Designing an antibody against an HxlR-type helix-turn-helix protein

An aspartate stands out on a loop of the target, an HTH hxlR-type domain-containing protein from Bacillota. Followed directly by another aspartate and an arginine, it begins a stretch where opposite charges sit close together. All structures and binding effects described here are computed predictions, not experimental measurements.

Target sequence: MRKTYQQMIKCHCDAANTLAIIGGKWKLLLLNHLLQDDRGFNELSRLLKGITPHTLSKDLKELIEDGLVVKTILQEMPPKTSYALTDKGRELDLILTEIKKFGHKYPIQLAKEE

Starting antibody Fv: VH: QVQLVQSGAEVKKPGASVKVSCKASGYDALLRSIHWVRQAPGQGLEWMGWISPLLGSTNYAQKVQGRVTMTADTSTSTAYMDLRSLRSDDTAVYYCARRDEDDTGFVWGQGTTVTVSS VL: DIVMTQTPLSLSVTPGQPASISCKSSQSLVLSPGITALYWYLQKPGQPPQLLIYEVSNRASGVPDRFSGSGSGTDFTLKISRVEAEDVGIYYCMQQSQPPLTFGQGTKVEIK

A model of the two together, with the target as the first chain:
Amino acid sequence: MRKTYQQMIKCHCDAANTLAIIGGKWKLLLLNHLLQDDRGFNELSRLLKGITPHTLSKDLKELIEDGLVVKTILQEMPPKTSYALTDKGRELDLILTEIKKFGHKYPIQLAKEE
Amino acid sequence: QVQLVQSGAEVKKPGASVKVSCKASGYDALLRSIHWVRQAPGQGLEWMGWISPLLGSTNYAQKVQGRVTMTADTSTSTAYMDLRSLRSDDTAVYYCARRDEDDTGFVWGQGTTVTVSS
Amino acid sequence: DIVMTQTPLSLSVTPGQPASISCKSSQSLVLSPGITALYWYLQKPGQPPQLLIYEVSNRASGVPDRFSGSGSGTDFTLKISRVEAEDVGIYYCMQQSQPPLTFGQGTKVEIK
């Protein structure tokens, strides 16, 4: 996904860079859940119905590599993990809010008939 | 089930500050964010912000931005809310809250009454 | 900010009769397919709020089955099939779809 946007337009434009970071089927929904609370892997899997464990792990790894998410491992029992937004990741709050406002204002009217 | 126990009631004068504590029990007590919510007498609930205890990251409601500091002490599993430059309209019951272990909803502390009067 | 509007703000109910509380949000509370961040709490006098219903329609542990939640998107309802004396208090809907967390104004339920 991310290399595809940069390769396709072969530009250093800021919009393409953002799409390379947050684009894809699940990343915006995943980020939206992390804006609500710190969450474990199994919680995120439940909240993103239909995501495979492989895809969730891959998307989280990419968000961590991009500095938007941090993974913390607890050590009191078998390790439990918590994923949280970094300060950089929390800057996406306004962007996600505007994306949702646009989607609300201009809903796609798809197959609504019985 | 996580439990949240808060510090006792406080009476303050305008311009003072208050620091409310919220001790979380359980081995995963710091796994999730601690939220702070207040309720003025006869009024509804107002969210003040949250803290991620392990990261120390915070998010404050705009109304209290600049006057509030939320902290956590991981060694004691205790979160703190420090509200400065108190005004009479800060008189309220202050609650801490955290999502429960089953990720269903908030577990709430018992509340801390803060009274600001001259 | 997401505005949560409850109606009515007060109910006076004969014991054993049903009650219904409406909650409307200014924006959709759907976070992802099948996940809607709408919660109902009961606050009894002198107590903190306690969870009744999570994610629109799921009863919290220990909540009697006379409580039910329903709705979608922006319109939600809490129903009590038979109001009992222990159900007295203020009912709040809450959204956790986006910060800041916001609550309805509350609905005070009393016994006639």

HC and LC mark the antibody's heavy and light chain residues, and residues without a chain label belong to the target. Numbering is sequential along each chain.

That aspartate is Asp37, and in the starting model it meets HC Ser33 and HC Arg99. The heavy chain also faces charged Arg39, Glu43 and Arg46 and nonpolar Val70, Leu74 and Ala84, while the light chain lies against helices bearing His33, Gln36 and Leu47. Each variant is made from and compared with the reference, the best design so far.

What happens when HC Ser57Asp is combined with LC Ser32Val? HC Ser57 grazes Asp87 and Arg90, while LC Ser32 rests on Leu29 and hydrogen-bonds to His33 and the Leu47 backbone.

Prediction: The variant is predicted to bind far worse, and cannot be placed reliably on the target. Valine lacks serine's hydroxyl, so lost hydrogen bonds are a plausible cause, but either edit could be responsible.

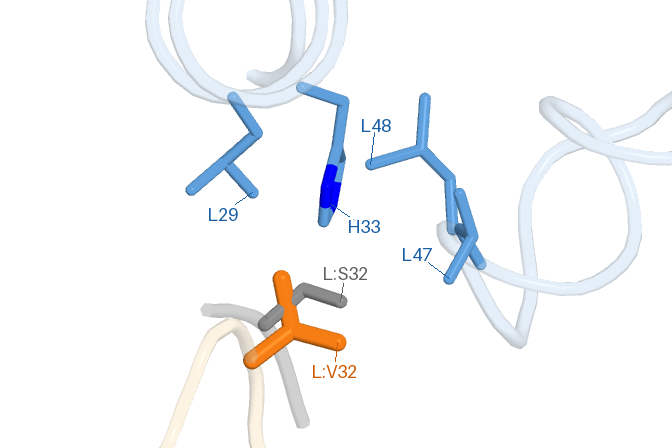
LC Ser32Val near Leu29, His33 and Leu47, with the old side chain gray, the new one orange and target residues blue. Here and below, any dashes link polar atoms that lie close in one sampled model; the text counts only contacts that most of the models share.

How do HC Arg32Ala and HC Asp103Tyr fare together? HC Arg32 forms a salt bridge with Glu43. HC Asp103 pairs with Arg39 and Arg46 while lying against the similarly charged Glu43.

Prediction: The pair is computed to be strongly unfavorable, with no dependable binding geometry. Both edits remove a charge that complements the target, which probably matters, though their shares cannot be separated.

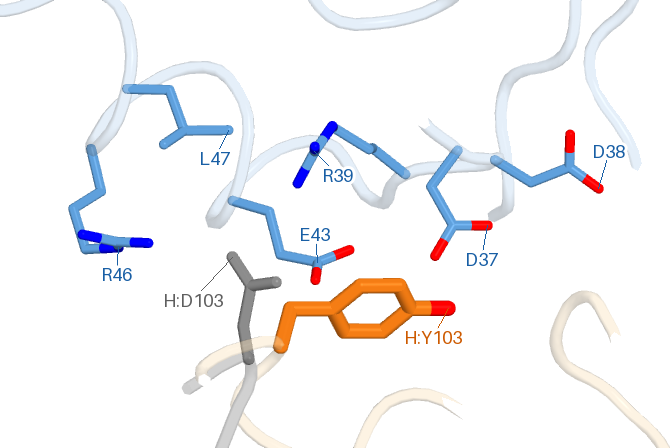
HC Asp103Tyr, overlaid on the reference pose, near Arg39, Glu43 and Arg46.

What does LC Leu31Ser do in CDR-L1, where the leucine leans on His33?

Prediction: Computed binding is about the same. The serine only skims Leu29, Asn32, His33 and Gln36, suggesting that the leucine's packing contributes little.

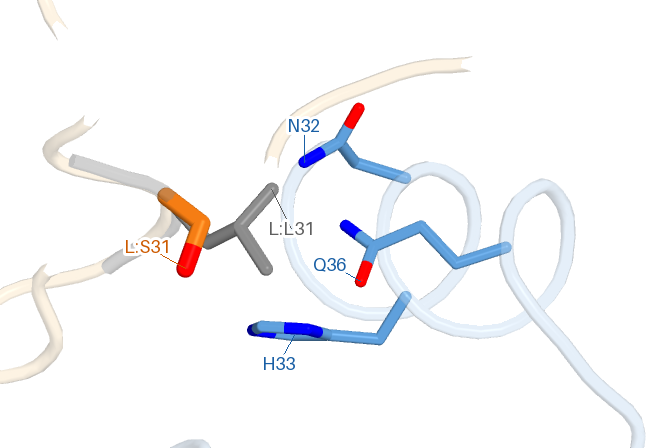
LC Leu31Ser beside Asn32, His33 and Gln36.

HC Thr104, in CDR-H3, has no lasting contact with the target. What follows from HC Thr104Asp?

Prediction: This variant is predicted to bind better and becomes the reference. The new aspartate forms a salt bridge with Arg39, despite lying near Glu43. HC Asp103 gives up its own bridge to Arg39 and its closeness to Glu43. HC Arg32 gains a bridge to Asp37 while nearing Arg39, HC Glu101 gains a backbone hydrogen bond to Arg46, and HC Leu31 loses one to Ser82. The benefit probably comes from a better arrangement of the whole charge network.

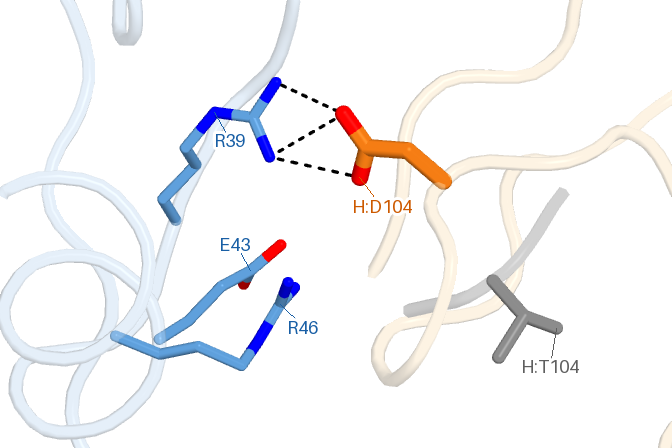
HC Thr104Asp with Arg39, Glu43 and Arg46.

What if HC Leu31Ile accompanies LC Ser32Leu? HC Leu31 lies against Leu74, and LC Ser32 nestles by Leu29 and His33, hydrogen-bonding to His33 and the Leu47 backbone.

Prediction: Binding is predicted to be much worse, and no trustworthy pose emerges. Leucine may be too large and nonpolar for the serine's niche, although isoleucine's different branching could also disturb the heavy chain.

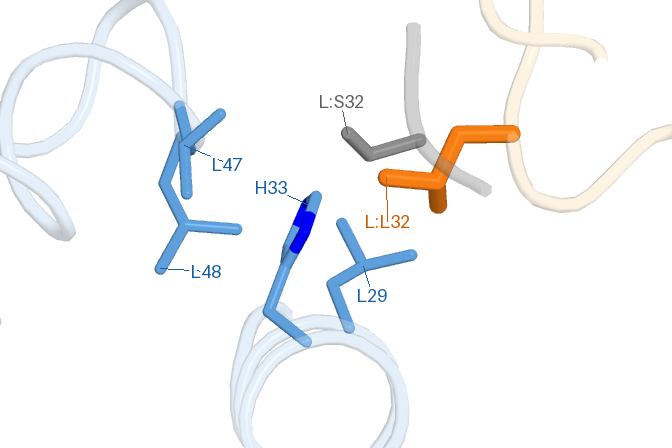
LC Ser32Leu among Leu29, His33, Leu47 and Leu48.

How does HC Ser57Asp behave alone? This CDR-H2 serine makes only glancing contact with Asp87 and Arg90.

Prediction: The edit is computed to be unfavorable. The aspartate lies against Arg90 and forms a salt bridge with it, but also sits near Asp87. Repulsion and the cost of shedding water may outweigh the new bridge. The larger loss in the earlier pairing hints that LC Ser32Val did harm of its own, though the reference has since changed.

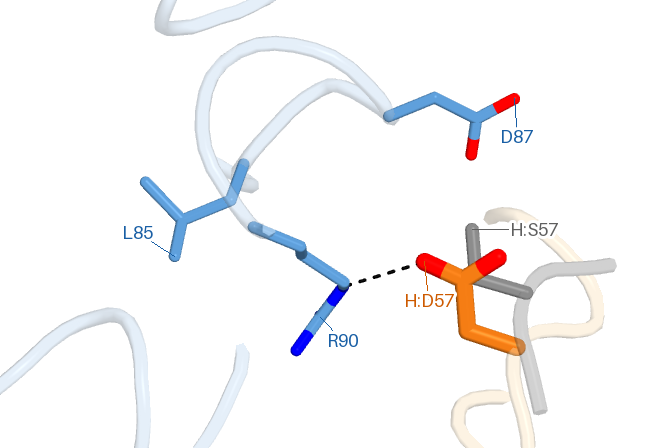
HC Ser57Asp near Leu85, Asp87 and Arg90.

What comes of HC Asp102Glu with LC Gln98Gly? HC Asp102 makes a backbone hydrogen bond to Arg46, and LC Gln98 hydrogen-bonds to Lys100.

Prediction: The variant is predicted to bind about as well as the reference. The Arg46 bond persists and the glycine makes a backbone bond to Gln36, while the Lys100 bond and the bridge from HC Arg32 to Asp37 disappear. Backbone bonds need no particular side chain, which may explain the tolerance.

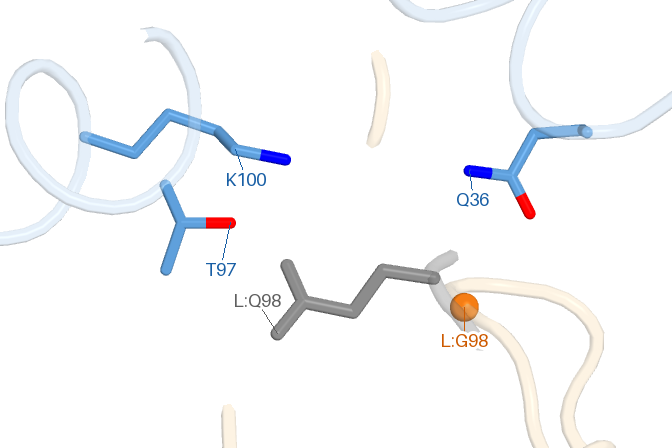
LC Gln98Gly with Gln36, Thr97 and Lys100.

And what of HC Asp102Glu by itself, lengthening the CDR-H3 residue that has a backbone bond to Arg46?

Prediction: It is computed to be roughly neutral. The glutamate only brushes Arg46, and LC Leu31 loses its packing against Gln36. Neither contact appears decisive.

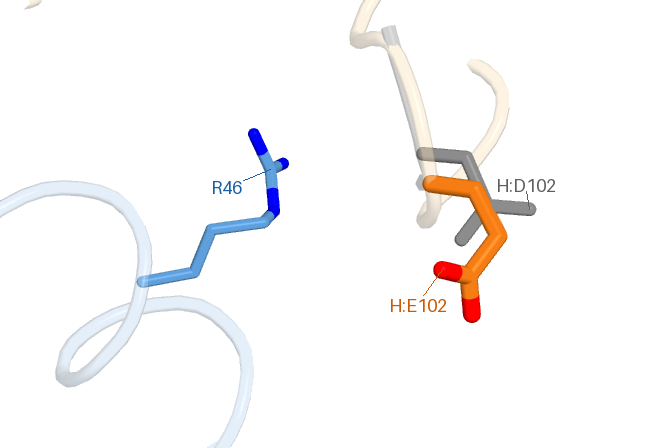
HC Asp102Glu beside Arg46.

What happens when LC Ser97Gly and LC Gln98Gly strip neighboring side chains from CDR-L3? The serine has a backbone hydrogen bond to Gln36, and the glutamine bonds to Lys100.

Prediction: Little changes in predicted binding. LC Gly97 just reaches Gln36, and LC Gly98 has no consistent partner. The lost bonds may be worth little more than bonds to water.

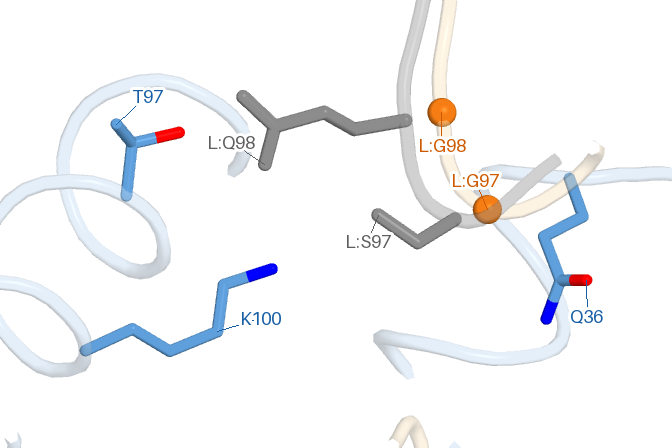
LC Ser97Gly and LC Gln98Gly near Gln36, Thr97 and Lys100.

In the reference, HC Asp103 only grazes Arg46. What is the effect of HC Asp103Ser?

Prediction: Modelled binding holds about level, although the serine makes no stable target contact. With HC Asp104 now pairing with Arg39, the neighboring charge seems dispensable.

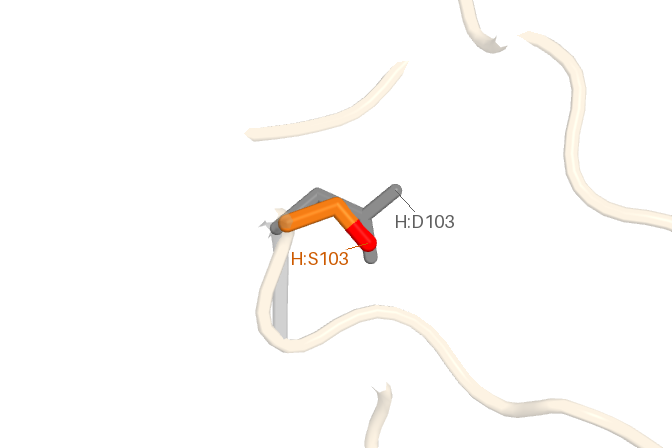
HC Asp103Ser, with no target residue close enough to be drawn.

How does the design respond to HC Arg32His plus HC Ser57Glu? HC Arg32 bridges Asp37 and Glu43 while lying near Arg39, and HC Ser57 skims Asp87 and Arg90.

Prediction: It is predicted to bind worse. Histidine rests against Asp37 and Glu43 and hydrogen-bonds to the latter, but the salt bridges are gone. The glutamate approaches Asp87 without pairing with Arg90. Either change could hurt, and new packing of HC Tyr27 on Gln75 and HC Leu31 on Ser82 evidently does not compensate.

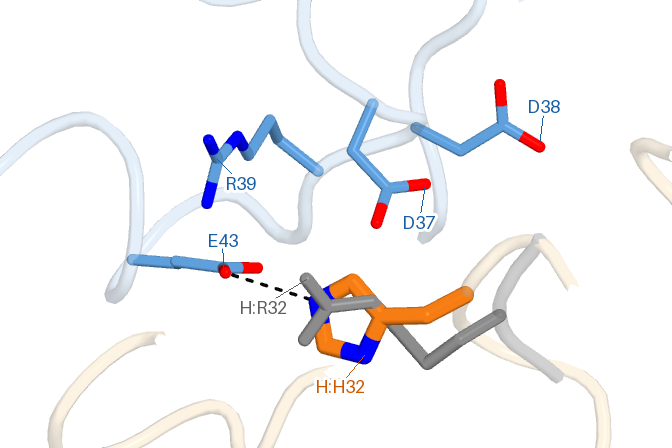
HC Arg32His with Asp37, Asp38, Arg39 and Glu43.

What does LC Pro99Ala do, replacing a CDR-L3 proline that lightly contacts Leu35?

Prediction: The computed effect is negligible. Alanine makes a similarly faint contact with Gln36, so the proline ring seems unnecessary here.

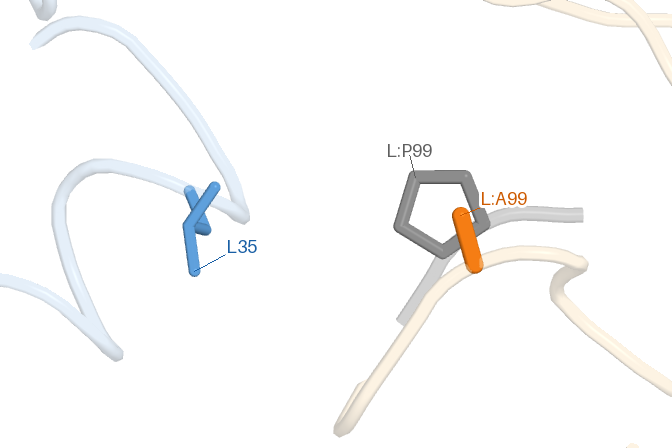
LC Pro99Ala beside Leu35.

HC Arg99, in CDR-H3, lies along Asp37 and forms a salt bridge with it, close to the positive Arg39. How does HC Arg99Phe fare?

Prediction: This edit is computed to be highly unfavorable, leaving the antibody without a reliable pose. Phenylalanine offers bulk but no charge, so the likeliest reading is that Asp37 needs its positive partner. The rigid ring may also fit poorly.

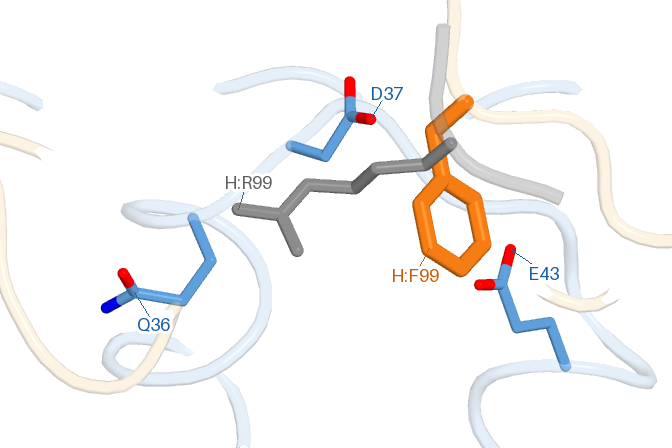
HC Arg99Phe near Gln36, Asp37 and Glu43.

What follows from HC Arg32Gly, which removes the CDR-H1 side chain that bridges Asp37 and Glu43 next to Arg39?

Prediction: The variant is predicted to bind far worse. Glycine hardly reaches Asp37, although HC Glu101 now settles against Glu43. The arginine's reach and charge probably both count, and glycine may loosen the loop too. This fits the large loss in the variant with alanine here and the milder one with histidine, which keeps some contact.

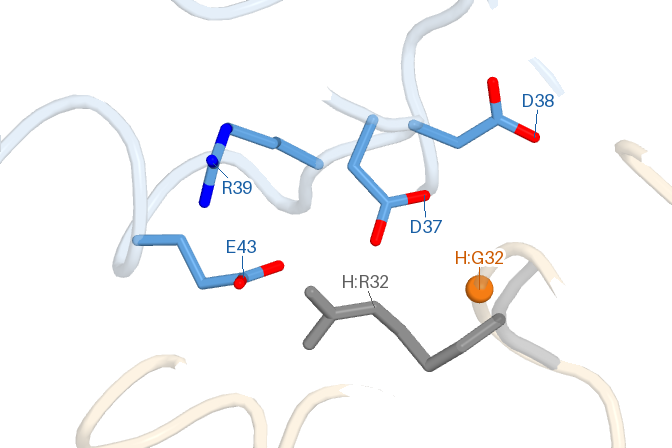
HC Arg32Gly with Asp37, Asp38, Arg39 and Glu43.

What if HC Ser57Asp is paired with LC Gln96Asp? The serine brushes Asp87 and Arg90, and the CDR-L3 glutamine brushes Gln36.

Prediction: The combination is computed to be unfavorable. HC Asp57 again bridges Arg90 near Asp87, and LC Asp96 makes a backbone hydrogen bond to Gln36. The antibody shifts, losing bonds from HC Asp102 to Arg46, LC Ser97 to Gln36 and LC Gln98 to Lys100. HC Ser57Asp alone gives a similar outcome and could account for this one.

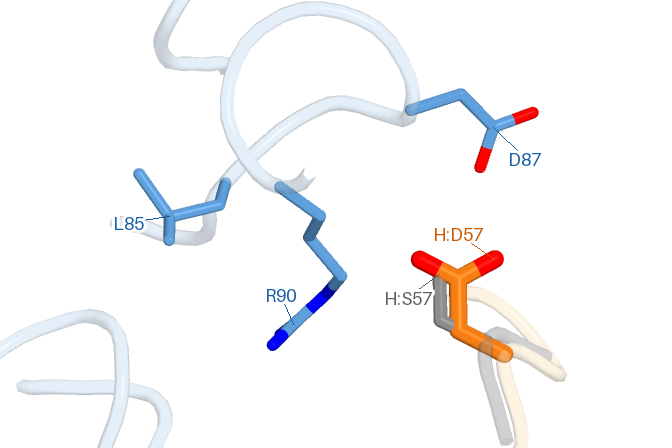
HC Ser57Asp beside Leu85, Asp87 and Arg90.

LC Ile35, in CDR-L1, rests against Leu47 and Lys49. What does the polar edit LC Ile35Asn bring?

Prediction: Predicted binding is essentially unchanged. Asparagine only grazes His33 and Leu47, and the contacts do not explain why the lost packing costs so little.

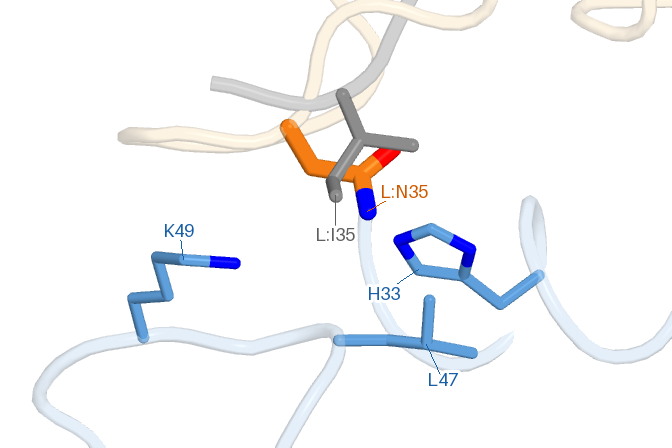
LC Ile35Asn near His33, Leu47 and Lys49.

How do HC Ser33Phe and LC Gln96Asp fare together? HC Ser33, in CDR-H1, has side-chain and backbone hydrogen bonds to Asp37, while LC Gln96 just reaches Gln36.

Prediction: The variant is predicted to bind better, and both edits enter the reference. Phenylalanine keeps the backbone bond and spreads against Gln36, Asp37 and Asp38, whereas LC Asp96 only skims Gln36. HC Arg32 gains packing on Asp37, and LC Leu31 trades Gln36 for Asn32. The bonds from HC Asp102 to Arg46 and LC Gln98 to Lys100 are lost. The ring's broad contact is a plausible source of the gain, but neither edit is tested alone.

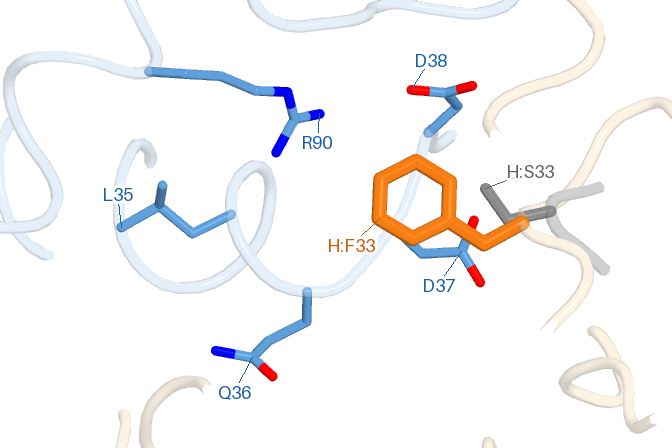
HC Ser33Phe with Gln36, Asp37, Asp38 and Arg90.

The best design overall carries HC Thr104Asp, HC Ser33Phe and LC Gln96Asp. It is predicted to bind far better than the start, with moderate confidence in the modelled interface.

Final sequence: VH: QVQLVQSGAEVKKPGASVKVSCKASGYDALLRFIHWVRQAPGQGLEWMGWISPLLGSTNYAQKVQGRVTMTADTSTSTAYMDLRSLRSDDTAVYYCARRDEDDDGFVWGQGTTVTVSS VL: DIVMTQTPLSLSVTPGQPASISCKSSQSLVLSPGITALYWYLQKPGQPPQLLIYEVSNRASGVPDRFSGSGSGTDFTLKISRVEAEDVGIYYCMQDSQPPLTFGQGTKVEIK

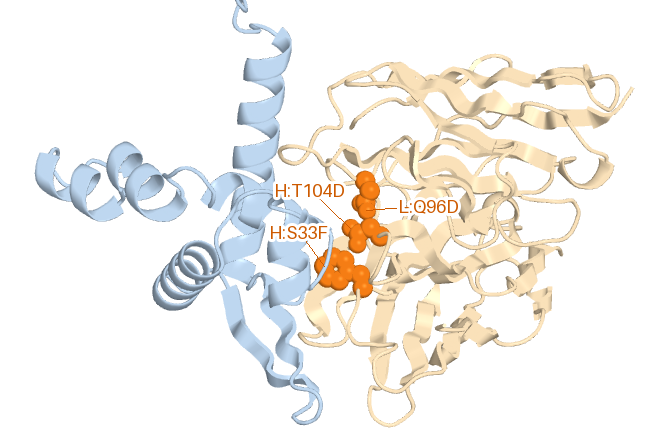
The whole final complex, with the target pale blue, the antibody pale orange and the side chains from HC Ser33Phe, HC Thr104Asp and LC Gln96Asp as orange spheres.

For this target, the predictions favor matched charges around the Asp37 loop: HC Arg99 facing Asp37, HC Arg32 facing Glu43 and HC Asp104 facing Arg39. They also favor aromatic HC Phe33 against that loop, at least alongside LC Asp96. Small, polar LC Ser32 appears worth keeping by His33 and Leu47, though the evidence comes from paired edits. Around these, HC Leu31 covers Leu74, HC Leu55 covers Val70 and Ala84, and HC Trp50 lies on Arg90, contacts whose individual worth is untested.

Predicted binding tolerates the edits tried at HC positions 102 and 103 once HC Asp104 is present, and at LC positions 31, 35 and 97 to 99. The predictions argue against replacing either central arginine, putting a larger nonpolar residue at LC position 32, or placing an acid at HC position 57, where any attraction to Arg90 comes with Asp87 close by.